# Editing a nanobody against a snake cystatin

The target is cystatin from Colubroidea: IPGGLSPRDVTDPDVQEAAAFAVEKYNAGSKNDYYFKERRVVEAQSQVVSGVKYYLMMELLKTTCKKTVGRPKGYQEIQNCNLPPENQQEEITCRFEVWSRPWLPSTSLTK

The starting nanobody, numbered sequentially along its chain: EVQLVESGGGVVQPGGSLRLSCVASLIHLSVIHTAWYRQTPGNQRDWLATISILGRTHYADSVKGRFTVSRDNAKNTVYLQMNSLRPEDTALYYCRDLFYEYWGQGTLVTVSS

Computed backbone of the complex, before any changes:
């Protein structure tokens, strides 16, 4: 129904695109020296607006990849990063609002 | 310094084809999430096509079926394949990085009858 939130399958390609963008934006804005990668999308909802807004609850894991001065890692590179030993793993849960409009840059807000 | 460079523009007959390229010149810029626009004198830039992080593509109705956006990650390059060109496709074509929102300088396409 127009204006309402619709549940989304976390495996939906559009949800996966929004999640990838959220991970990239999270790392770009984070002051942490290490990249955090997507563990999984816990829950996804969407809302039809000018474009689509995605509301994502995601679990992220701190990786062993340190941020460097050169070109920042993109989503696929971040996902290939190794994790520390299990007893040193650091997991966070984040909520993201991703506003996707193909004709404009997407935006992402972490709550 | 110039962050994005378009190339491949030129003069072509109606019905012809051109392939435009967009490459990042900044060491820290990746052209993964990228869109193409075009502009005629006195008008705003019109959105044409987008390729997103995981490779999904989107097109404006005016070019759907004639233009194809693609990406070569190894070359850090995004392409716009333009087929069945028409005189109204004459414009300055820009790529835009959608993560950092940089614009290129543009490449001119002229379709002369």
């Amino acid at each position: 129904i127009p204006g309402g939130l619709s549940p989304r399958d976390v495996t939906d390609p559009d949800v996966q695109e929004a999640a990838a963008f959220a991970v990239e934006k999270y790392n770009a804005g984070s002051k942490n020296d290490y990249y955090f990668k997507e563990r999984r999308v816990v829950e996804a909802q969407s809302q039809v607006v000018s474009g689509v807004k995605y509301y994502l609850m995601m679990e992220l894991l701190k990786t062993t990849c340190k941020k460097t001065v050169g070109r920042p890692k993109g989503y696929q590179e971040i996902q290939n990063c190794n994790l520390p030993p299990e007893n040193q793993q650091e997991e966070i849960t984040c909520r993201f609002e991703v506003w996707s409009r193909p004709w404009l840059p997407s935006t992402s807000l972490t709550k | 310094e110039v962050q994005l460079v378009e190339s491949g523009g030129g003069v072509v007959q109606p019905g012809g084809s051109l392939r435009l390229s967009c490459v990042a010149s900044l060491i820290h810029l990746s052209v993964i999430h990228t869109a193409w626009y075009r502009q005629t004198p006195g008008n705003q830039r019109d959105w044409l096509a987008t390729i997103s992080i995981l490779g999904r593509t989107h097109y404006a109705d005016s070019v759907k079926g004639r233009f194809t956006v693609s990406r070569d990650n190894a070359k850090n390059t995004v392409y716009l394949q333009m087929n069945s060109l028409r005189p109204e496709d004459t414009a300055l074509y820009y790529c835009r990085d959608l993560f950092y929102e940089y614009w290129g300088q543009g490449t001119l396409v002229t379709v002369s009858s």

Every structure and every effect on binding described here is computed, not measured.

## CDR1 beside a target loop

Q: The binder's His28, in CDR1, only grazes the target's Gly70, Arg71 and Pro72. Is binding diminished in the H28T variant?

A: Yes, predicted binding is diminished, so the starting design remains the parent. Thr28 brushes only Arg71. The binder's Val31 gains contact with the target's Gly74, but its Gly55 loses a backbone hydrogen bond to the target's Glu17. That distant loss may matter more than the faint contacts at the edited position.

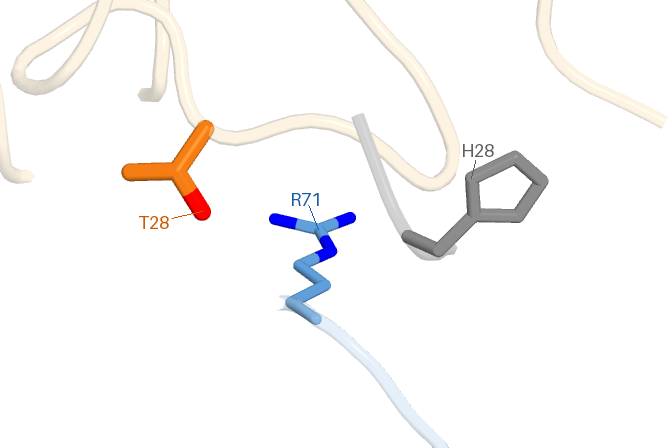
H28T near the target's Arg71, with the old binder laid onto the new pose, the old side chain gray, the new one orange and target residues blue. These views use one predicted model apiece and draw its polar contacts as dashes; the text counts only contacts that most of the models share.

## CDR2 against the target's helix

Q: The binder's Leu54 rests against the target's Gln16, Glu17, Ala20 and Tyr75, and its backbone hydrogen-bonds to Glu17. Is L54W positive, negative or null for affinity?

A: Strongly negative, according to the prediction. The candidate has no reliable pose, so its contacts cannot be read. Tryptophan is hydrophobic like leucine, but its broad, rigid rings probably do not fit the same space.

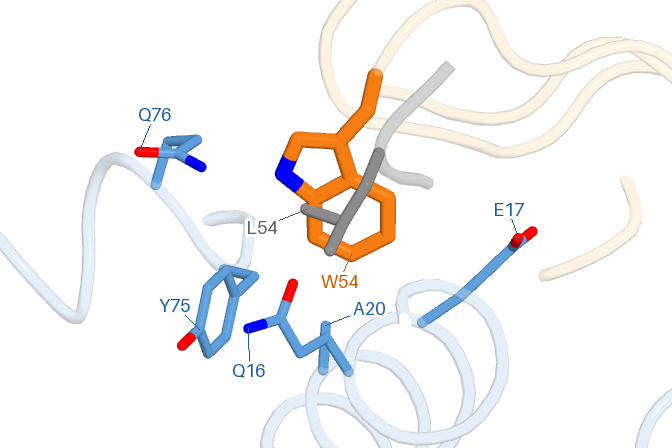
L54W with the target's Gln16, Glu17, Ala20, Tyr75 and Gln76.

Q: L54P alters that same leucine, whose backbone bonds to the target's Glu17. What is the predicted consequence for binding?

A: Decline. The drop is large, and no convincing complex emerges. Proline lacks a backbone NH to donate and constrains the loop's shape, so it could spoil both the hydrogen bond and the side-chain fit.

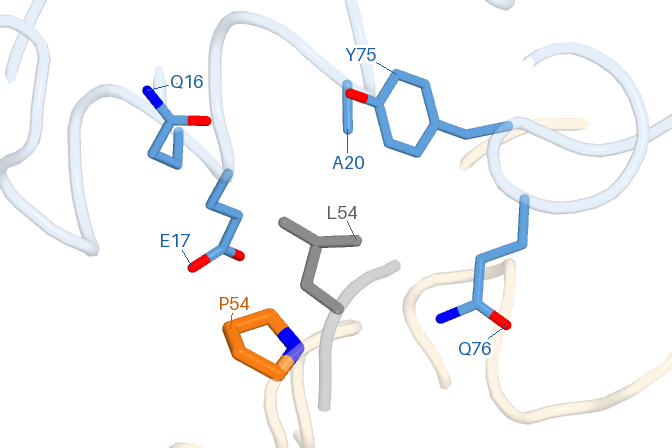
L54P shown against the target's Gln16, Glu17, Ala20, Tyr75 and Gln76.

Q: L54S puts a small polar residue where leucine touches the target's Ala20 and Tyr75. Is that bad news for binding?

A: Yes, predicted binding suffers badly, and the binder's placement becomes uncertain. Serine can still donate a backbone hydrogen bond, so the likelier problem is the missing nonpolar surface.

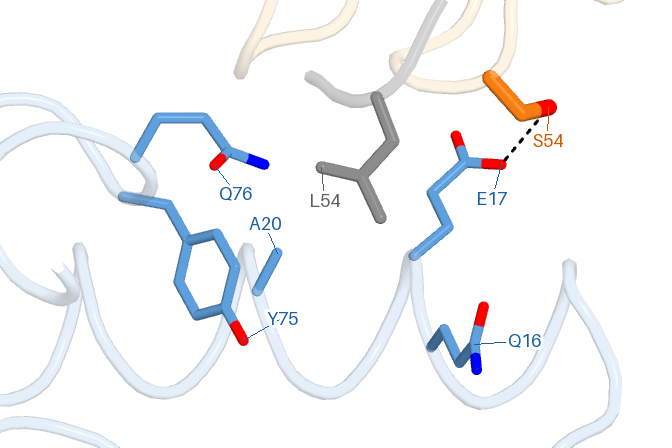
L54S beside the target's Gln16, Glu17, Ala20, Tyr75 and Gln76.

Q: The binder's Ser52 hydrogen-bonds to the target's Glu17. If we swap in S52N, does the binder hold on any differently?

A: Yes, it is expected to lose much of its hold. Asn52 still bonds to Glu17 and now leans on it, and the binder's Arg56 gains a salt bridge to it. However, the binder's Ile53, Leu54 and Gly55 all lose their backbone bonds to that glutamate. Asparagine seems to rearrange how the loop meets Glu17, at the expense of a well-organized network.

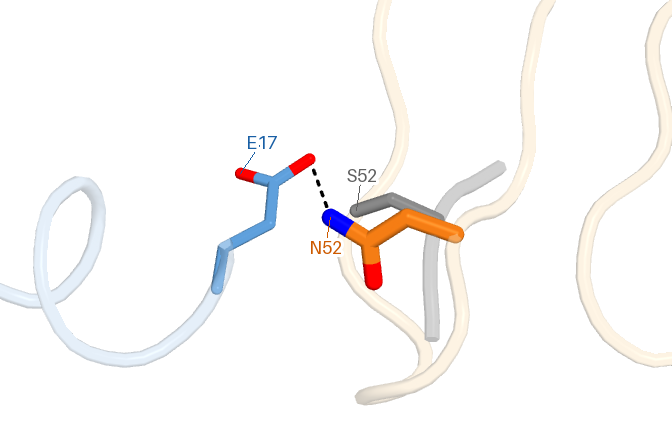
S52N and the target's Glu17.

Q: The binder's Arg56 lies against the target's Pro13 and Glu17 and forms a salt bridge with Asp14. What is the likely effect of R56K?

A: A predicted loss in binding. Lys56 keeps the salt bridge and the contact with Glu17, and adds a backbone bond to Glu17, but no longer touches Pro13. Charge is apparently only part of the job, and arginine's broad, flat tip may cover this surface better.

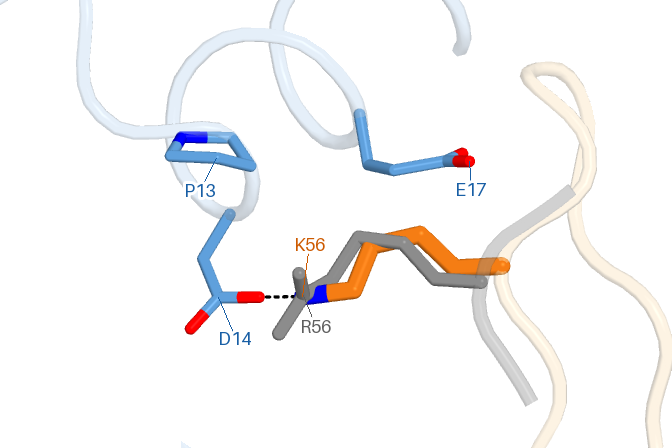
R56K with the target's Pro13, Asp14 and Glu17.

Q: L54V shortens the leucine that sits among the target's Gln16, Glu17, Ala20 and Tyr75. Is binding diminished?

A: Yes, predicted binding is greatly diminished, with no dependable pose. Valine is nonpolar, but it branches closer to the backbone and reaches less far. This suggests that the site needs a particular shape as well as hydrophobicity.

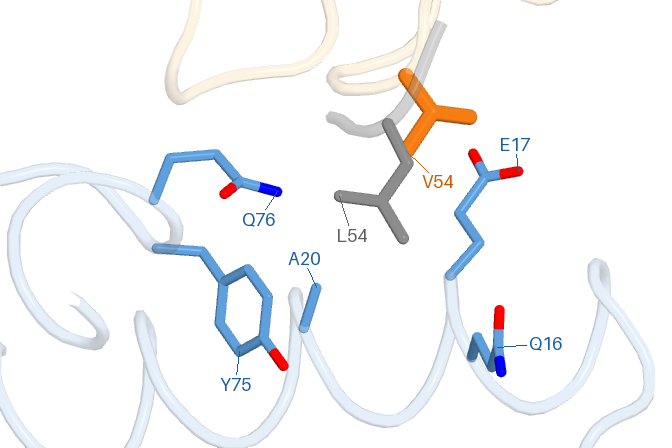
L54V among the target's Gln16, Glu17, Ala20, Tyr75 and Gln76.

Q: The binder's Gly55 makes a backbone hydrogen bond to the target's Glu17. How does G55Q rate for affinity: positive, negative or null?

A: Negative by a wide margin, as modelled. Gln55 makes no lasting target contact, and neighbouring Leu54 also loses its backbone bond to Glu17. New contacts from the binder's His28 to the target's Arg71, and from Val31 to the target's Gly74, do not compensate. Glycine allows backbone angles that strain other residues, and this turn may depend on them.

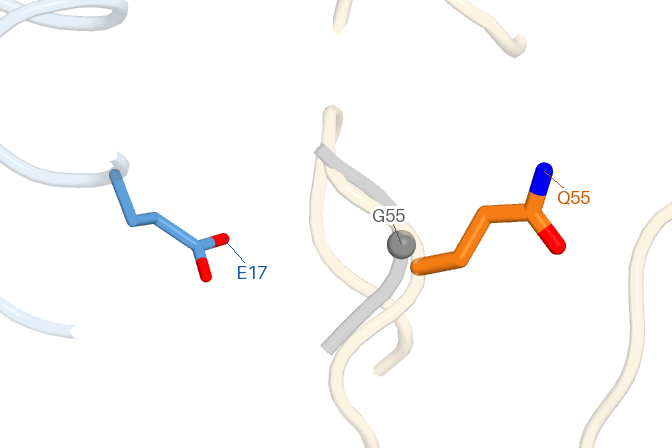
G55Q near the target's Glu17.

Q: L54Q introduces a polar amide where leucine meets the target's helix and Tyr75. What verdict describes the expected change in binding?

A: Decline. It is a steep one, and the candidate cannot be placed on the target with confidence. Glutamine has enough length, but tucking its amide against Ala20 and Tyr75 would probably cost hydrogen bonds to water without replacing them.

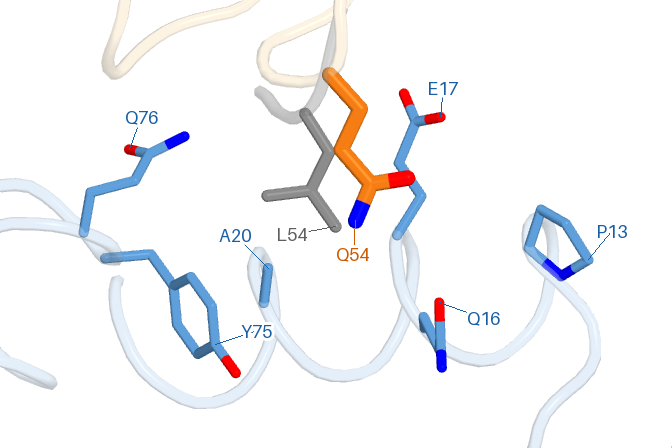
L54Q with the target's Pro13, Gln16, Glu17, Ala20, Tyr75 and Gln76.

Q: L54N roughly preserves the branching of the leucine beside the target's Ala20 and Tyr75, while making it polar. Does that spell trouble for binding?

A: Yes, computed binding falls sharply, and again there is no trustworthy pose. Taken with the valine candidate, this suggests that neither a similar outline nor a nonpolar surface is sufficient alone.

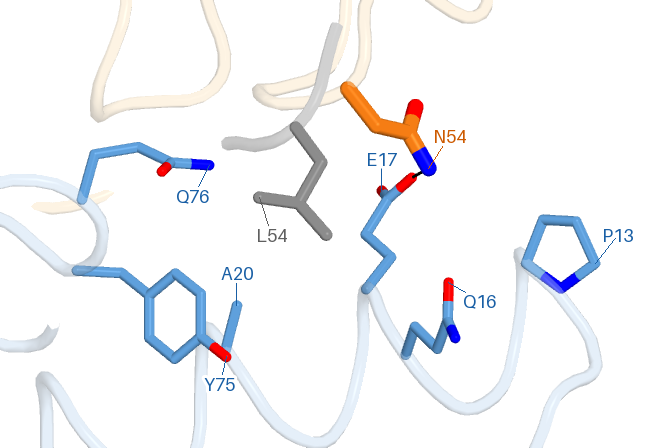
L54N beside the target's Pro13, Gln16, Glu17, Ala20, Tyr75 and Gln76.

## CDR3 at Pro105 and the helix

Q: The binder's Leu98 sits against the target's Pro105. With L98D swapped in, does the binder's grip change?

A: Yes, the predicted grip is much weaker. Asp98 still touches Pro105, and the binder's His28 gains contact with the target's Arg71. But the binder's His33 leaves the target's Phe21, and Gly55 loses its bond to Glu17. A charged carboxylate is a poor partner for a proline ring and may unsettle the wider interface.

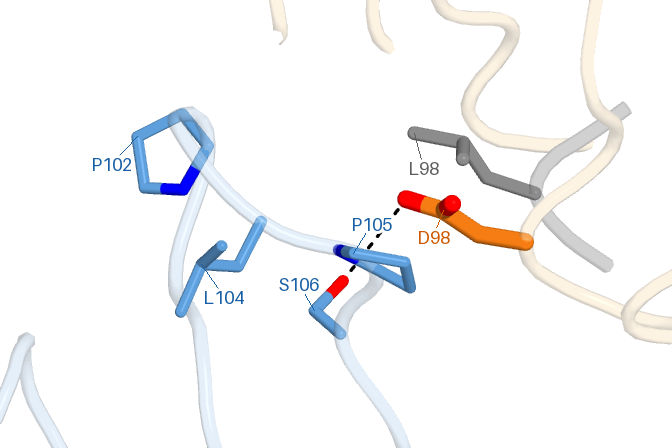
L98D with the target's Pro102, Leu104, Pro105 and Ser106.

Q: The binder's Phe99 lies across the target's Glu24, Lys25 and Ala28, with a backbone hydrogen bond to Lys25. What is F99Q likely to do?

A: It is predicted to cause a large loss in binding. Gln99 retains the backbone bond but none of the packing. Although two of those target residues are charged, their side chains have nonpolar stems, which the phenyl ring probably covers along with Ala28.

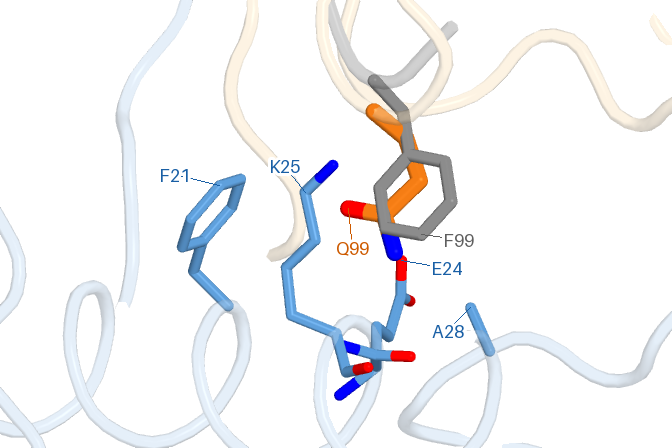
F99Q against the target's Phe21, Glu24, Lys25 and Ala28.

Q: F99Y adds a hydroxyl to the ring that spans the target's Glu24, Lys25 and Ala28. Is binding diminished in this candidate?

A: Yes, heavily so in the prediction. Tyr99 touches the target's Phe21 and Lys25 and hydrogen-bonds to Lys25, but gives up Glu24 and Ala28. The binder's His33 also loses Phe21, and Gly55 loses its bond to Glu17. Accommodating the hydroxyl appears to move the ring from its original seat.

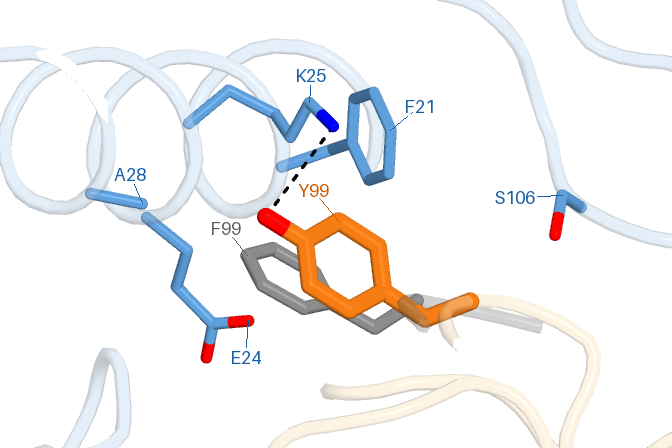
F99Y with the target's Phe21, Glu24, Lys25, Ala28 and Ser106.

## CDR2 between Pro102 and the helix

Q: The binder's Thr50 touches the target's Pro102 and hydrogen-bonds to its backbone. Would you rate T50L positive, negative or null for affinity?

A: Strongly negative, going by the prediction. Leu50 still touches Pro102 but has no hydroxyl for the bond. The binder's Ile27 and Ser30 gain contacts with the target's Arg71, while Gly55 loses its bond to Glu17 and the binder's Glu101 leaves Pro105. The lost anchor and added bulk may together shift the binder.

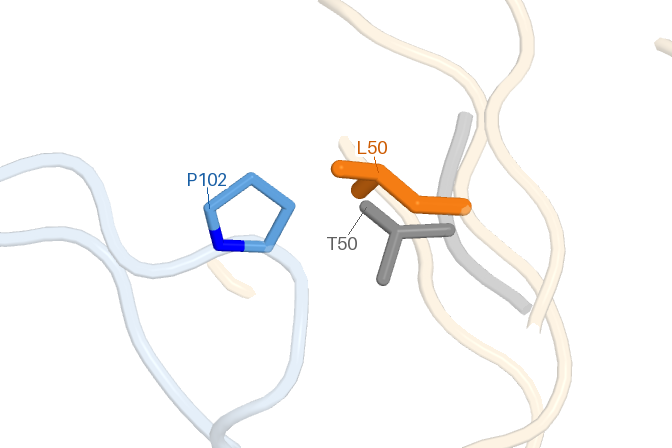
T50L and the target's Pro102.

Q: L54F places an aromatic ring where leucine contacts the target's Gln16, Glu17, Ala20 and Tyr75. What is the modelled consequence for binding?

A: Decline. The loss is large even though Phe54 touches all four residues and Arg56 gains a salt bridge to Glu17. The binder's positions 53 to 55 lose their backbone bonds to Glu17, and its Trp47 loses a bond to the target's Pro102. The ring seems to fit only by displacing the surrounding backbone.

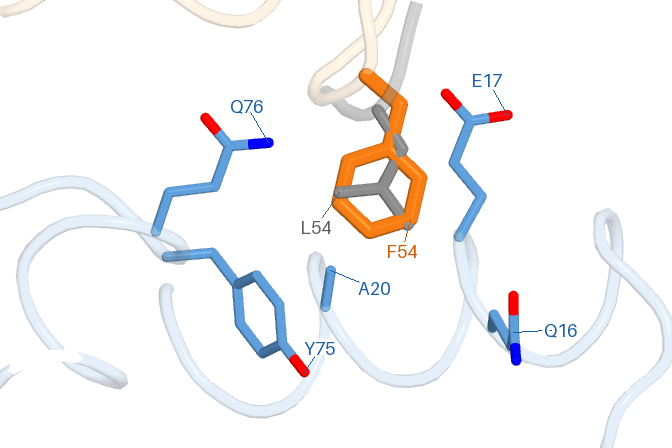
L54F among the target's Gln16, Glu17, Ala20, Tyr75 and Gln76.

Q: S52Y replaces the small serine bonded to the target's Glu17 with a large aromatic residue. Is it bad news for binding?

A: No, it is good news: predicted binding rises, and this candidate becomes the parent. Tyr52 rests on Glu17 and reaches the target's Ser100 with a hydrogen bond. Unlike asparagine, it leaves the loop's backbone bonds to Glu17 intact. It probably helps by adding a second attachment point without disturbing that network.

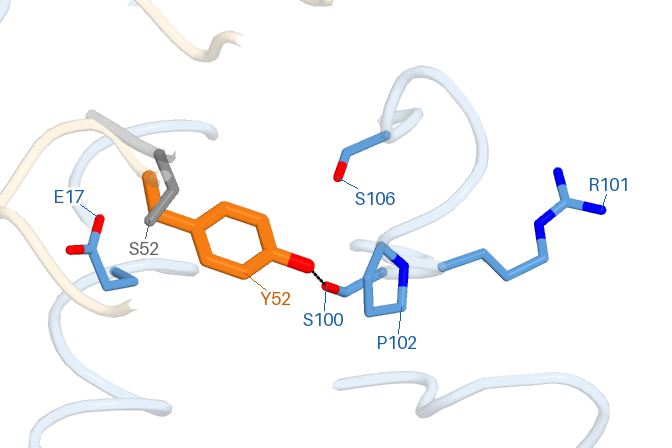
S52Y with the target's Glu17, Ser100, Arg101, Pro102 and Ser106.

## CDR3 near Pro72

Q: In the S52Y parent, the binder's Tyr100 makes only glancing contact with the target's Pro72. If we swap in Y100K, does it hold the target any differently?

A: Yes, it is predicted to hold far less well, so the edit is dropped. Lys100 has no consistent target contact, and the adjacent Phe99 loses its backbone bond to the target's Lys25. The faint original contact hardly explains so large a change. Tyrosine may instead support the shape of CDR3.

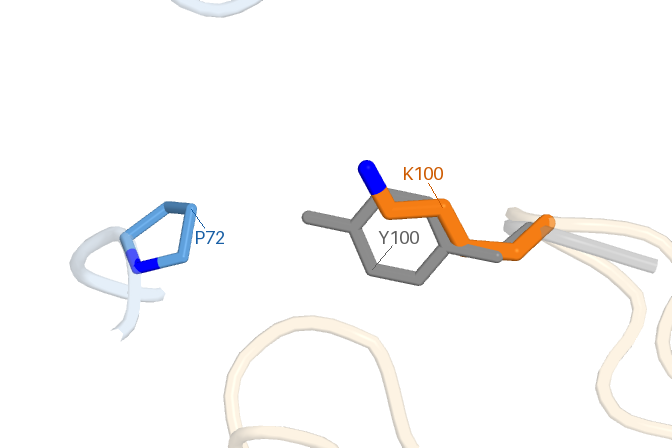
Y100K near the target's Pro72.

## CDR1 at Phe21

Q: The binder's His33 rests on the target's Phe21. What is the likely effect of adding H33Y to the S52Y parent?

A: A predicted gain in binding, which makes S52Y+H33Y the parent. Tyr33 keeps Phe21, touches the target's Ser106, and hydrogen-bonds to both the side chain and backbone of that serine. The binder's Thr50 stops packing against Pro102 but keeps its hydrogen bond. Tyrosine's greater reach seems to let one residue engage both the helix and the loop.

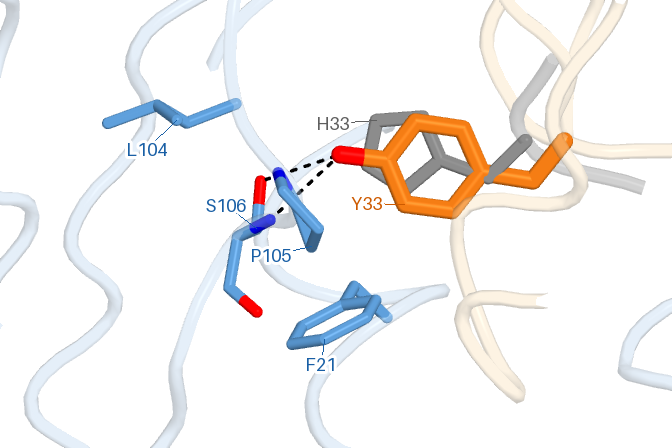
H33Y with the target's Phe21, Leu104, Pro105 and Ser106.

Q: Y33N puts a short amide in place of the tyrosine linking the target's Phe21 and Ser106. Is binding diminished?

A: Yes, predicted binding is much diminished, and the parent keeps Tyr33. Asn33 only skims both residues, and the binder's Ser30 loses a hydrogen bond to the target's Arg71. Gains from the binder's Val31 on Gly74, and its Thr50 and Tyr52 on Pro102, fall short. Asparagine probably lacks both the ring surface and the reach this position needs.

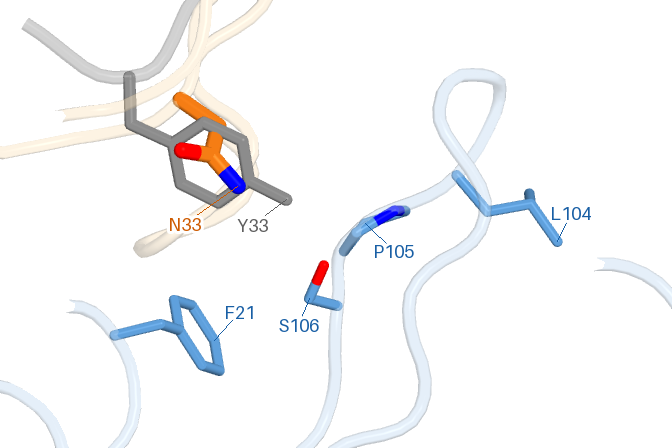
Y33N beside the target's Phe21, Leu104, Pro105 and Ser106.

## The whole interface

The best design is S52Y+H33Y, predicted to bind far better than the start, with a confidently modelled interface.

Its sequence is: EVQLVESGGGVVQPGGSLRLSCVASLIHLSVIYTAWYRQTPGNQRDWLATIYILGRTHYADSVKGRFTVSRDNAKNTVYLQMNSLRPEDTALYYCRDLFYEYWGQGTLVTVSS

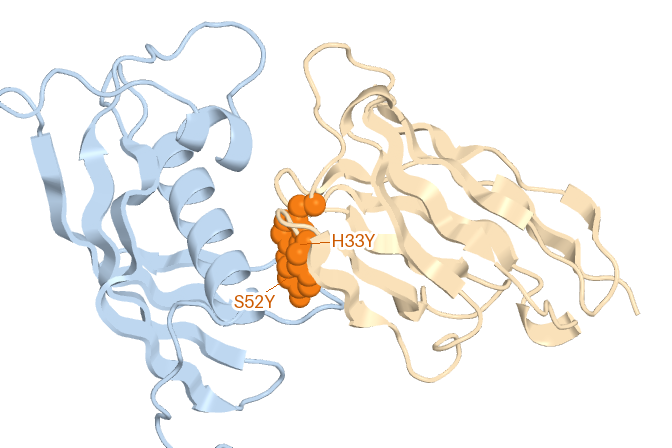
The final complex, with the target pale blue, the binder pale orange and the side chains changed by S52Y+H33Y as orange spheres.

## What this target wants from a binder

On the target's helix, the predictions favor a CDR2 turn whose backbone, from Ile53 through Arg56, hydrogen-bonds to Glu17. They favor leucine at binder position 54 over every replacement tried, glycine at 55, and arginine at 56 beside the target's Pro13 and Asp14. Farther along the helix, they favor phenylalanine at binder position 99 over glutamine or tyrosine.

Along the target's loop from Pro102 to Ser106, they favor the binder's Thr50 for its hydrogen bond to Pro102, and the nonpolar Leu98 against Pro105. The binder's Tyr37, Trp47, His58, Arg96 and Glu101 also contact this loop, though none was varied.

The predicted gains come from tyrosines that keep an existing partner and reach another: Tyr52 joins the target's Glu17 and Ser100, and Tyr33 joins its Phe21 and Ser106.

The predictions disfavor polar or charged replacements at binder positions 54, 98 and 99, short amides at 33 and 52, and edits that cost backbone bonds to Glu17. They also counsel care with the binder's His28 and Tyr100, where replacements fare worse even though the original residues scarcely meet the target.